Nanobody changes at the surface of a Sphingomonas monooxygenase

The target is a putative quinol monooxygenase from Sphingomonas, or possibly one domain of it: MIVITGSVTARAGSIEALRAEGLAHSMRSRAEDGCLSHRCYVDAEAPARLFFYEEWRDMAAVEAHFAHPDTPKVMAAIRNYAVASDGPTLLDATPVIR

The starting nanobody, numbered sequentially rather than by an antibody scheme, is: QVQLQESGGGLVQAGGSLRLSCAASGSIKKFKKMDWDRQAPGKQRELVATITSDGKTKYADSVKGRFTISRDNAKNTVYLQMNSLKPEDTAVYYCNAEKEILRGLYGIYWGQGTQVTVSS

Predicted complex (target, then binder):
């Protein structure tokens, strides 16, 4: 299982637009083959920061996700509305408890 | 994580020139695209100039003929030469870059911005 994490921090006045696109991106991504979960969260300590948590079956699913025709939409939103990012981080993960 | 740092902003009289620099903490050869954007008070952020990894450039109509984007891969730096400056060029100028991390995965990185003020 591949875990992807990342965060983006919105420019002043842009958090609502960035959050709306982040939500749309997560909703579209959950319909993709090999997507096990994909969610966008607001950081409780930094309300302008969005955190993405994603679980994918394998690297083939991840590569298909990044090549997806809709991926440029969220990248354009990040470019237009964000001023900082952290990640993405990809982990090869095995659940300790099944 | 790539860090971008802009420099070269300041106060200049109309008709003057400035050269902005954007220094990257790593090799810019792997950056697919690097841009200069600007944001004036109360306005939306706008693209000013783009340079791709193969050296192709694009400019906003408002700066064509006055601004030149260039890159120096040996110094991992992108430049914006700004000539014939006008008061409407007053803005915070941001450098940003898109780097391929894995096949199909791009990271986007921003500088903190540098203020350019053009007095009439």
């Amino acid at each position: 299982m591949i875990v992807i994490t990342g965060s983006v921090t919105a420019r002043a006045g842009s958090i609502e637009a960035l959050r709306a696109e982040g939500l749309a991106h997560s909703m579209r991504s959950r319909a993709e083959d090999g997507c096990l979960s994909h969610r966008c969260y607001v950081d409780a300590e930094a309300p302008a920061r969005l955190f993405f948590y994603e679980e994918w079956r394998d690297m083939a699913a991840v590569e298909a996700h990044f090549a997806h025709p809709d991926t440029p939409k969220v990248m354009a939103a990040i470019r237009n509305y964000a001023v900082a990012s952290d990640g993405p981080t990809l982990l090869d993960a095995t659940p300790v408890i099944r | 994580q790539v860090q971008l740092q802009e420099s070269g902003g300041g106060l200049v009289q109309a008709g003057g020139s400035l050269r902005l620099s954007c220094a990257a903490s790593g090799s810019i050869k792997k950056f697919k695209k690097m841009d200069w954007d600007r944001q004036a008070p109360g306005k939306q952020r706008e693209l000013v100039a783009t340079i791709t990894s193969d050296g192709k450039t694009k400019y906003a109509d408002s700066v064509k003929g006055r601004f030149t984007i260039s890159r120096d891969n040996a110094k991992n730096t992108v430049y914006l030469q700004m000539n014939s400056l006008k008061p409407e060029d007053t803005a915070v100028y941001y450098c940003n870059a898109e780097k391929e991390i894995l096949r199909g995965l791009y990271g986007i990185y921003w500088g903190q911005g540098t203020q350019v003020t053009v007095s009439s």

The site spans a helical face of the target, including F66, M75, I78 and R79, and the adjoining strand and loops from A82 to P88. The nanobody's CDR3 lays I101, L105 and I108 on this largely nonpolar surface, and its framework W110 covers the stretch from I78 to S85. Binder D35 and E98 form salt bridges with target R79, while binder K33 and R45 sit near the like charges of target R79 and R11, respectively.

The structures here are models, so every effect on binding is a prediction, not a measurement. Each trial is compared with the baseline, the best design up to that point.

Trial 1 makes L105Y in CDR3, where the leucine rests against target F66 and P88. Predicted binding is about the same, and the change is not kept. The tyrosine holds both contacts and reaches target M75, so the pocket seems to accept a ring without rewarding it.

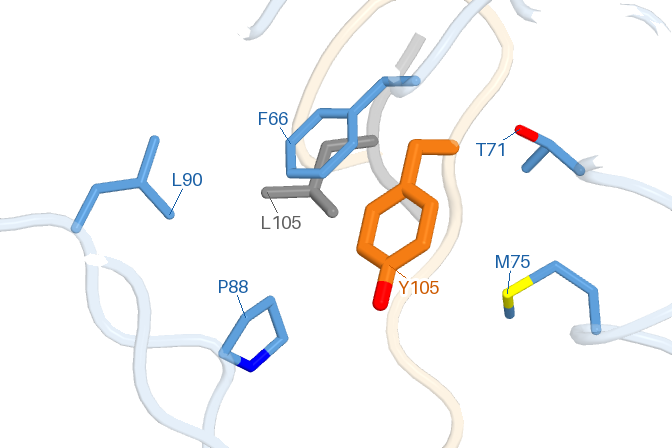
L105Y beside target F66, M75 and P88, with the old side chain gray, the new one orange and target residues blue, as in all the close-ups. In every panel, a dashed line is a polar contact in that particular model; only those that persist from model to model count as bonds in the text.

Trial 2, Y106F, removes the hydroxyl from a CDR3 tyrosine that only grazes target M75. This is predicted to leave binding essentially unchanged, and the baseline stays. Phenylalanine makes the same glancing contact, suggesting that the hydroxyl contributes little.

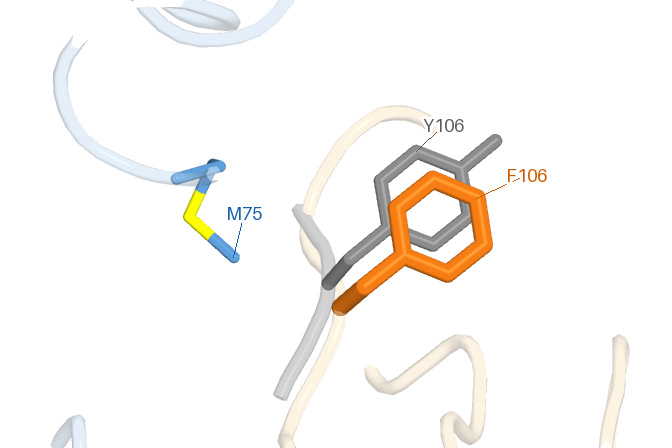
Y106F near target M75.

Trial 3 combines K29S in CDR1 with R103P in CDR3. The lysine has no lasting contact with the target, and the arginine just brushes target F66. The pair is predicted to be roughly neutral and is set aside. Serine stays clear of the target and proline only skims F66 and A67, so little seems to be gained or lost.

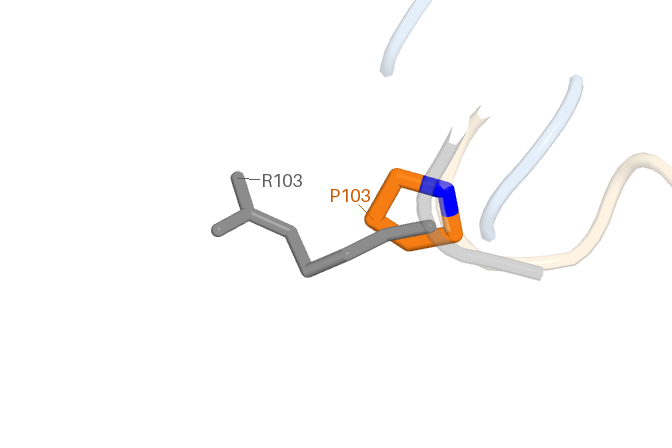
R103P, with the old binder laid onto the new pose and no target residue close enough to draw.

In trial 4, G104I adds a branched side chain at a CDR3 glycine that lightly touches target F66. The change is predicted to impair binding and is dropped. The variant cannot be placed reliably on the target, so contacts offer no explanation. Isoleucine may restrict a backbone shape that glycine adopts easily.

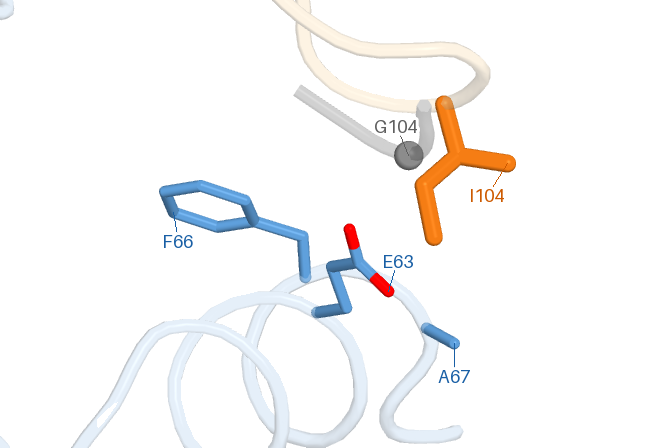
G104I with target E63, F66 and A67.

Trial 5 pairs D35Q, at the CDR1 aspartate bridging to target R79, with L105Q, at the leucine against target F66 and P88. Together they are predicted to destabilize the complex, and neither is kept. The model finds no dependable binding arrangement. Losing the charge or putting an amide in a nonpolar pocket could each be responsible.

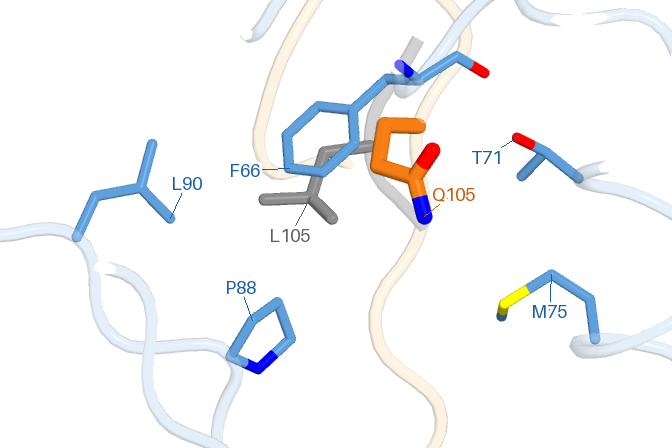
L105Q among target F66, M75 and P88.

Trial 6 is L102Y, at a CDR3 leucine in marginal contact with target M59 and L90. The variant is predicted to bind better and becomes the baseline. The tyrosine lies against target M59 and F66 and hydrogen-bonds to E63, while binder W110 gains a hydrogen bond to the backbone of target A82. A ring with a polar tip probably suits this spot, where nonpolar side chains border a carboxylate.

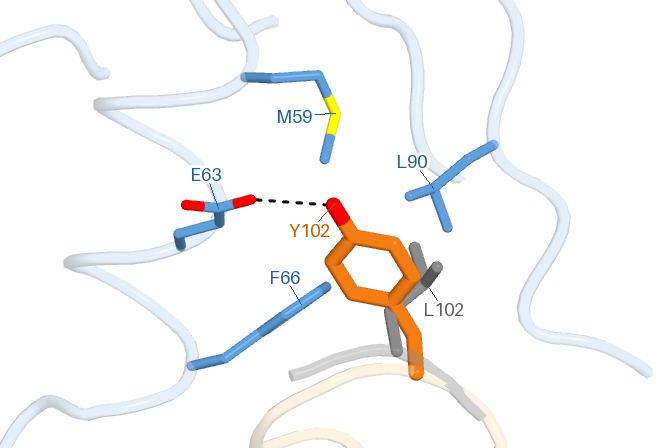
L102Y with target M59, E63, F66 and L90.

Trial 7 returns to the leucine on target F66 and P88 with L105R. This is predicted to impair binding, so leucine stays. Arginine touches F66 and M75 but leaves P88, and binder W110 loses its bond to target A82. Since tyrosine is tolerated here, charge is a likelier problem than bulk.

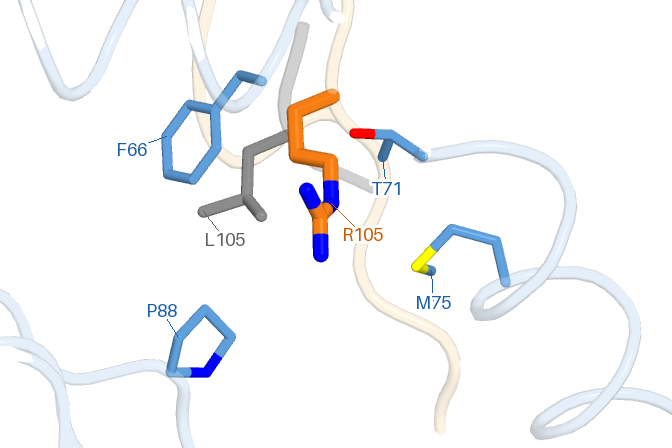
L105R with target F66, M75 and P88.

Trial 8 makes two CDR3 changes, I101W and R103Y. The isoleucine sits against target P88, and in this baseline the arginine forms a salt bridge with target E63. The variant is predicted to bind far worse and is discarded. It has no trustworthy pose to inspect. Tryptophan might crowd P88, or the salt bridge might be missed, but the two effects cannot be separated.

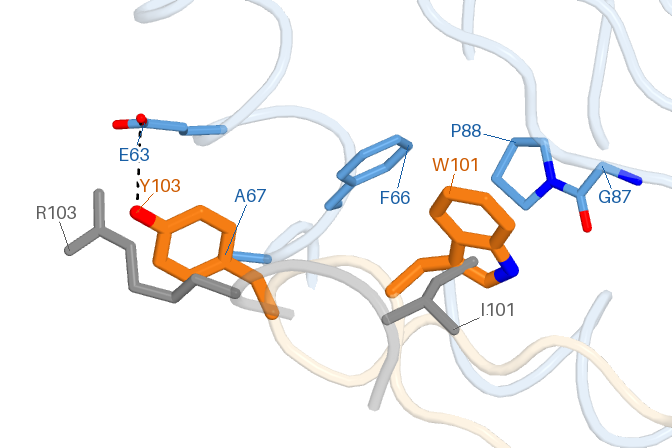
I101W and R103Y with target E63, F66, G87 and P88.

In trial 9, Y102P replaces the tyrosine that contacts target M59 and F66 and bonds to E63. The prediction is a strongly destabilized complex, and tyrosine is retained. No convincing placement emerges. Proline lacks both the aromatic ring and the hydroxyl, and may also bend CDR3 out of shape.

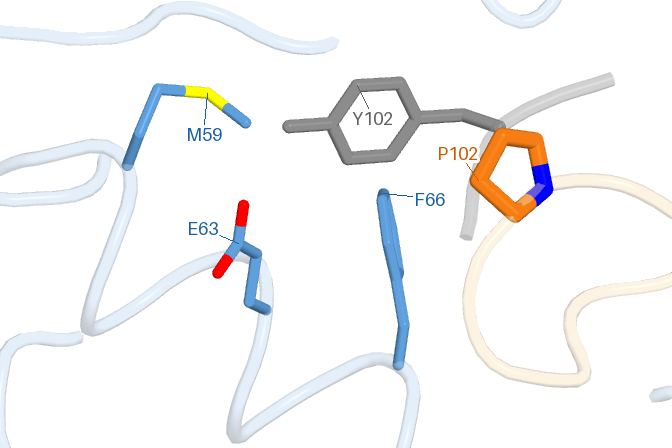
The Y102P variant laid onto the earlier design's pose, with target M59, E63 and F66.

Trial 10 introduces G107K at a CDR3 glycine with no persistent target contact. It is predicted to stabilize the complex and is carried forward. The lysine lies along target G87 and hydrogen-bonds to its backbone, although binder I108 gives up a backbone hydrogen bond to target S85. Because G87 has no side chain, its exposed backbone is plausibly a good partner for a long hydrogen-bond donor.

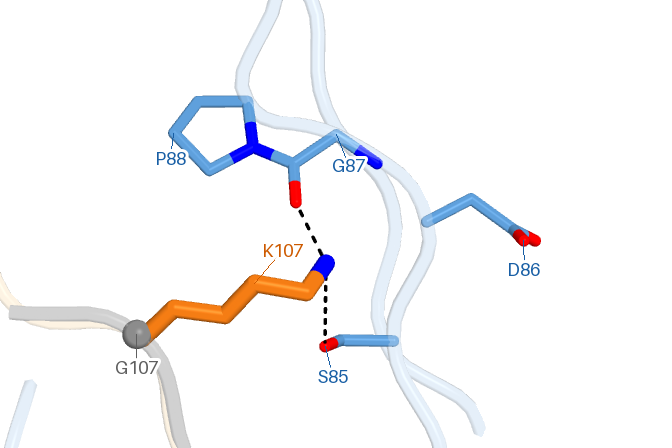
G107K beside target S85, D86, G87 and P88.

Trial 11, Y102R, again replaces the tyrosine that engages target M59, F66 and E63. The variant is predicted to bind worse and is not adopted. Arginine forms a salt bridge with E63 but loses the packing against M59 and F66. Pairing charges apparently does not make up for the ring's nonpolar contact.

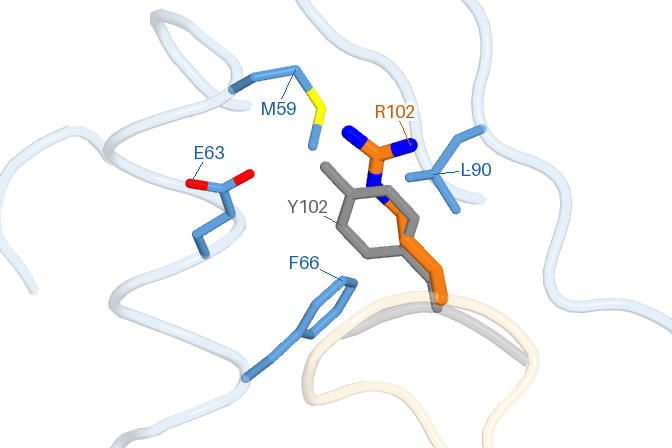
Y102R with target M59, E63 and F66.

Trial 12 makes K107S, shortening the side chain that touches and hydrogen-bonds to target G87. The change is predicted to impair binding, and lysine remains. Serine only brushes G87 and P88. With glycine also faring worse than lysine, the position seems to need reach, and perhaps charge, beyond what a small polar group supplies.

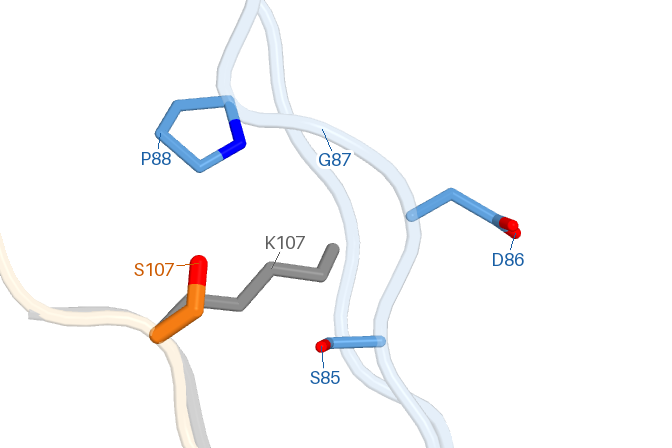
K107S beside target G87 and P88.

Trial 13 tries L105V at the leucine contacting target F66 and P88. It is predicted to destabilize the complex and is rejected. Valine touches F66 and L90 but not P88. Binder W110 gains a hydrogen bond to target S85, but binder Y102 loses its hold on E63 and F66, and K107 loses its bond to G87. The shorter side chain may reseat the whole loop, so being nonpolar is apparently not enough.

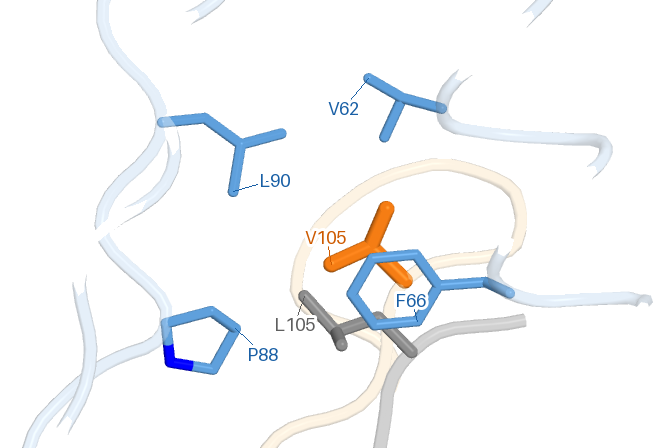
L105V with target V62, F66, P88 and L90.

Trial 14 combines D35E, at the aspartate paired with target R79, with Y102R, at the tyrosine on target M59, F66 and E63. The pair is predicted to bind worse, leaving the baseline as it is. Glutamate keeps the R79 salt bridge, and arginine bridges to E63 and touches M59, but not F66. Binder R45 also picks up contacts with target N80 and the R79 backbone. Y102R is unfavorable alone and could account for the loss, with D35E failing to rescue it.

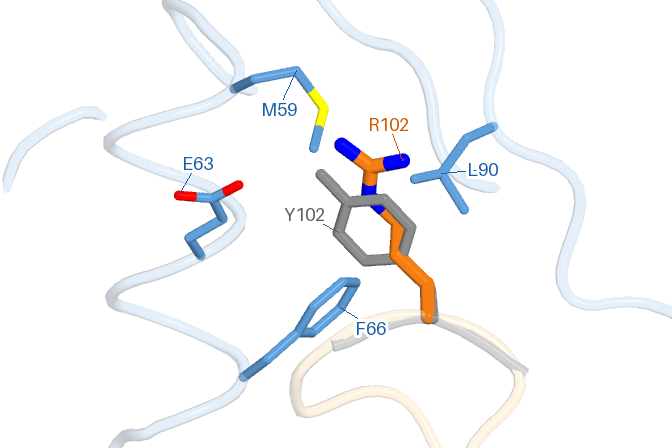
Y102R, as modeled alongside D35E, with target M59, E63 and F66.

Trial 15 is K33R, at the CDR1 lysine near the like charge of target R79. No clear shift in binding is predicted, and the change is not kept. Arginine adds direct contact with R79 but retains the positive charge, and binder D35 loses its salt bridge to R79. These effects may cancel, or neither may matter much.

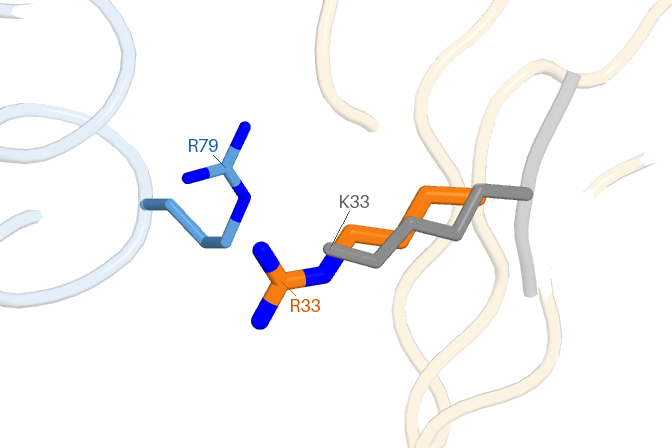
K33R next to target R79.

Trial 16 makes G104N and I108F in CDR3. The glycine has only a faint contact with target F66, while the isoleucine lies against target M75, I78 and R79. Together they are predicted to improve binding, and both enter the baseline. Asparagine settles against F66 and A67, and phenylalanine keeps the isoleucine's partners. Asparagine tolerates many glycine-like backbone shapes, and the ring may fill its patch more fully, but neither change can be credited alone.

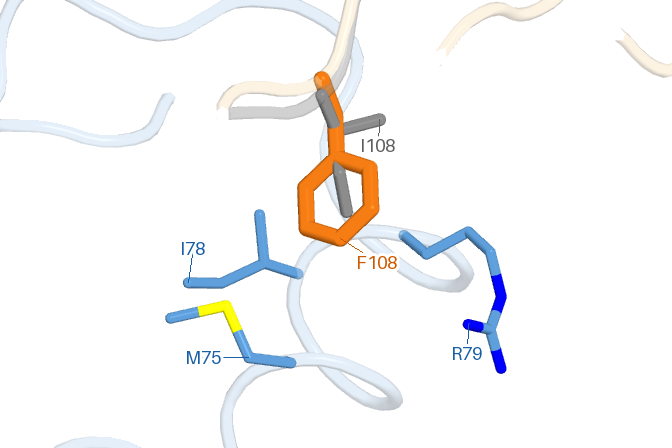
I108F with target M75, I78 and R79.

Trial 17, N104I, replaces the asparagine resting on target F66 and A67. This variant is predicted to bind far worse, so asparagine stays. Isoleucine keeps both contacts and adds target T71, which does not explain the loss. It has now fared worse than both glycine and asparagine, suggesting that the loop dislikes branching close to the backbone here.

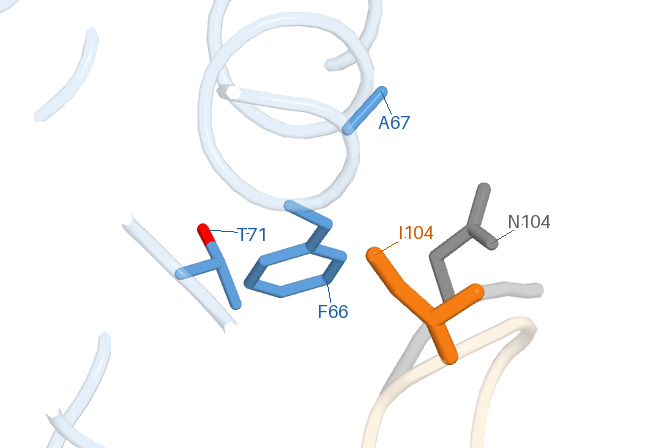
N104I with target F66, A67 and T71.

Trial 18 makes D54E in CDR2, at an aspartate that does not consistently touch the target. Predicted binding hardly moves, and the baseline stands. Glutamate makes no lasting contact either, as would be expected for a position outside the interface.

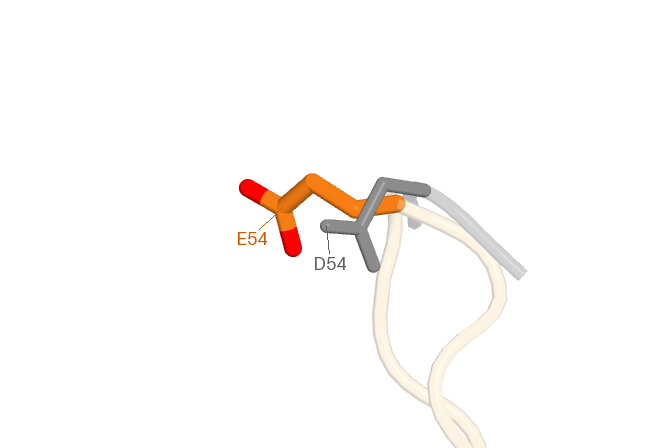
D54E, with no target residue close enough to draw.

The best design overall comes from trial 16 and carries L102Y, G104N, G107K and I108F: QVQLQESGGGLVQAGGSLRLSCAASGSIKKFKKMDWDRQAPGKQRELVATITSDGKTKYADSVKGRFTISRDNAKNTVYLQMNSLKPEDTAVYYCNAEKEIYRNLYKFYWGQGTQVTVSS

It is predicted to bind far better than the starting nanobody, though confidence in the modeled interface is only moderate. In this model binder K107 hydrogen-bonds to target S85 as well as G87, and the original salt bridges to target R79 no longer appear.

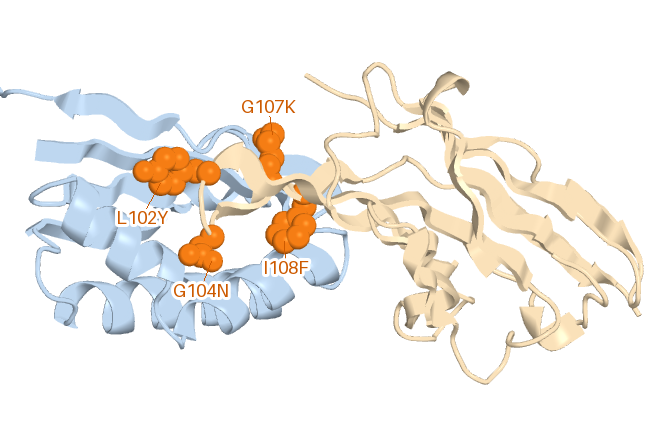
The whole final complex, with the target pale blue, the binder pale orange and side chains that differ from the start as orange spheres.

The predictions favor a binder that covers this target's nonpolar surface with CDR3 and meets the polar groups along its edges. At binder position 102 they favor tyrosine, which spans target M59 and F66 while bonding to E63. Position 105 suits a sizable, largely nonpolar side chain between target F66 and P88, with leucine and tyrosine about equal. Position 107 suits a long donor such as lysine that reaches the target's G87 backbone. Asparagine at 104, against target F66 and A67, and phenylalanine at 108, on target M75, I78 and R79, are favored as a pair. Binder I101 on target P88 and W110 across target I78 and A82 to S85 complete the interface, though neither is varied alone.

The same predictions argue against arginine or proline at binder position 102, isoleucine at 104, arginine or valine at 105, and a very small residue at 107. They also disfavor the pairs I101W with R103Y and D35Q with L105Q. Conservative swaps at 33, 54 and 106 offer little, and a new salt bridge or extra contact is no assurance of better predicted binding, especially when packing against target F66 or P88 is lost.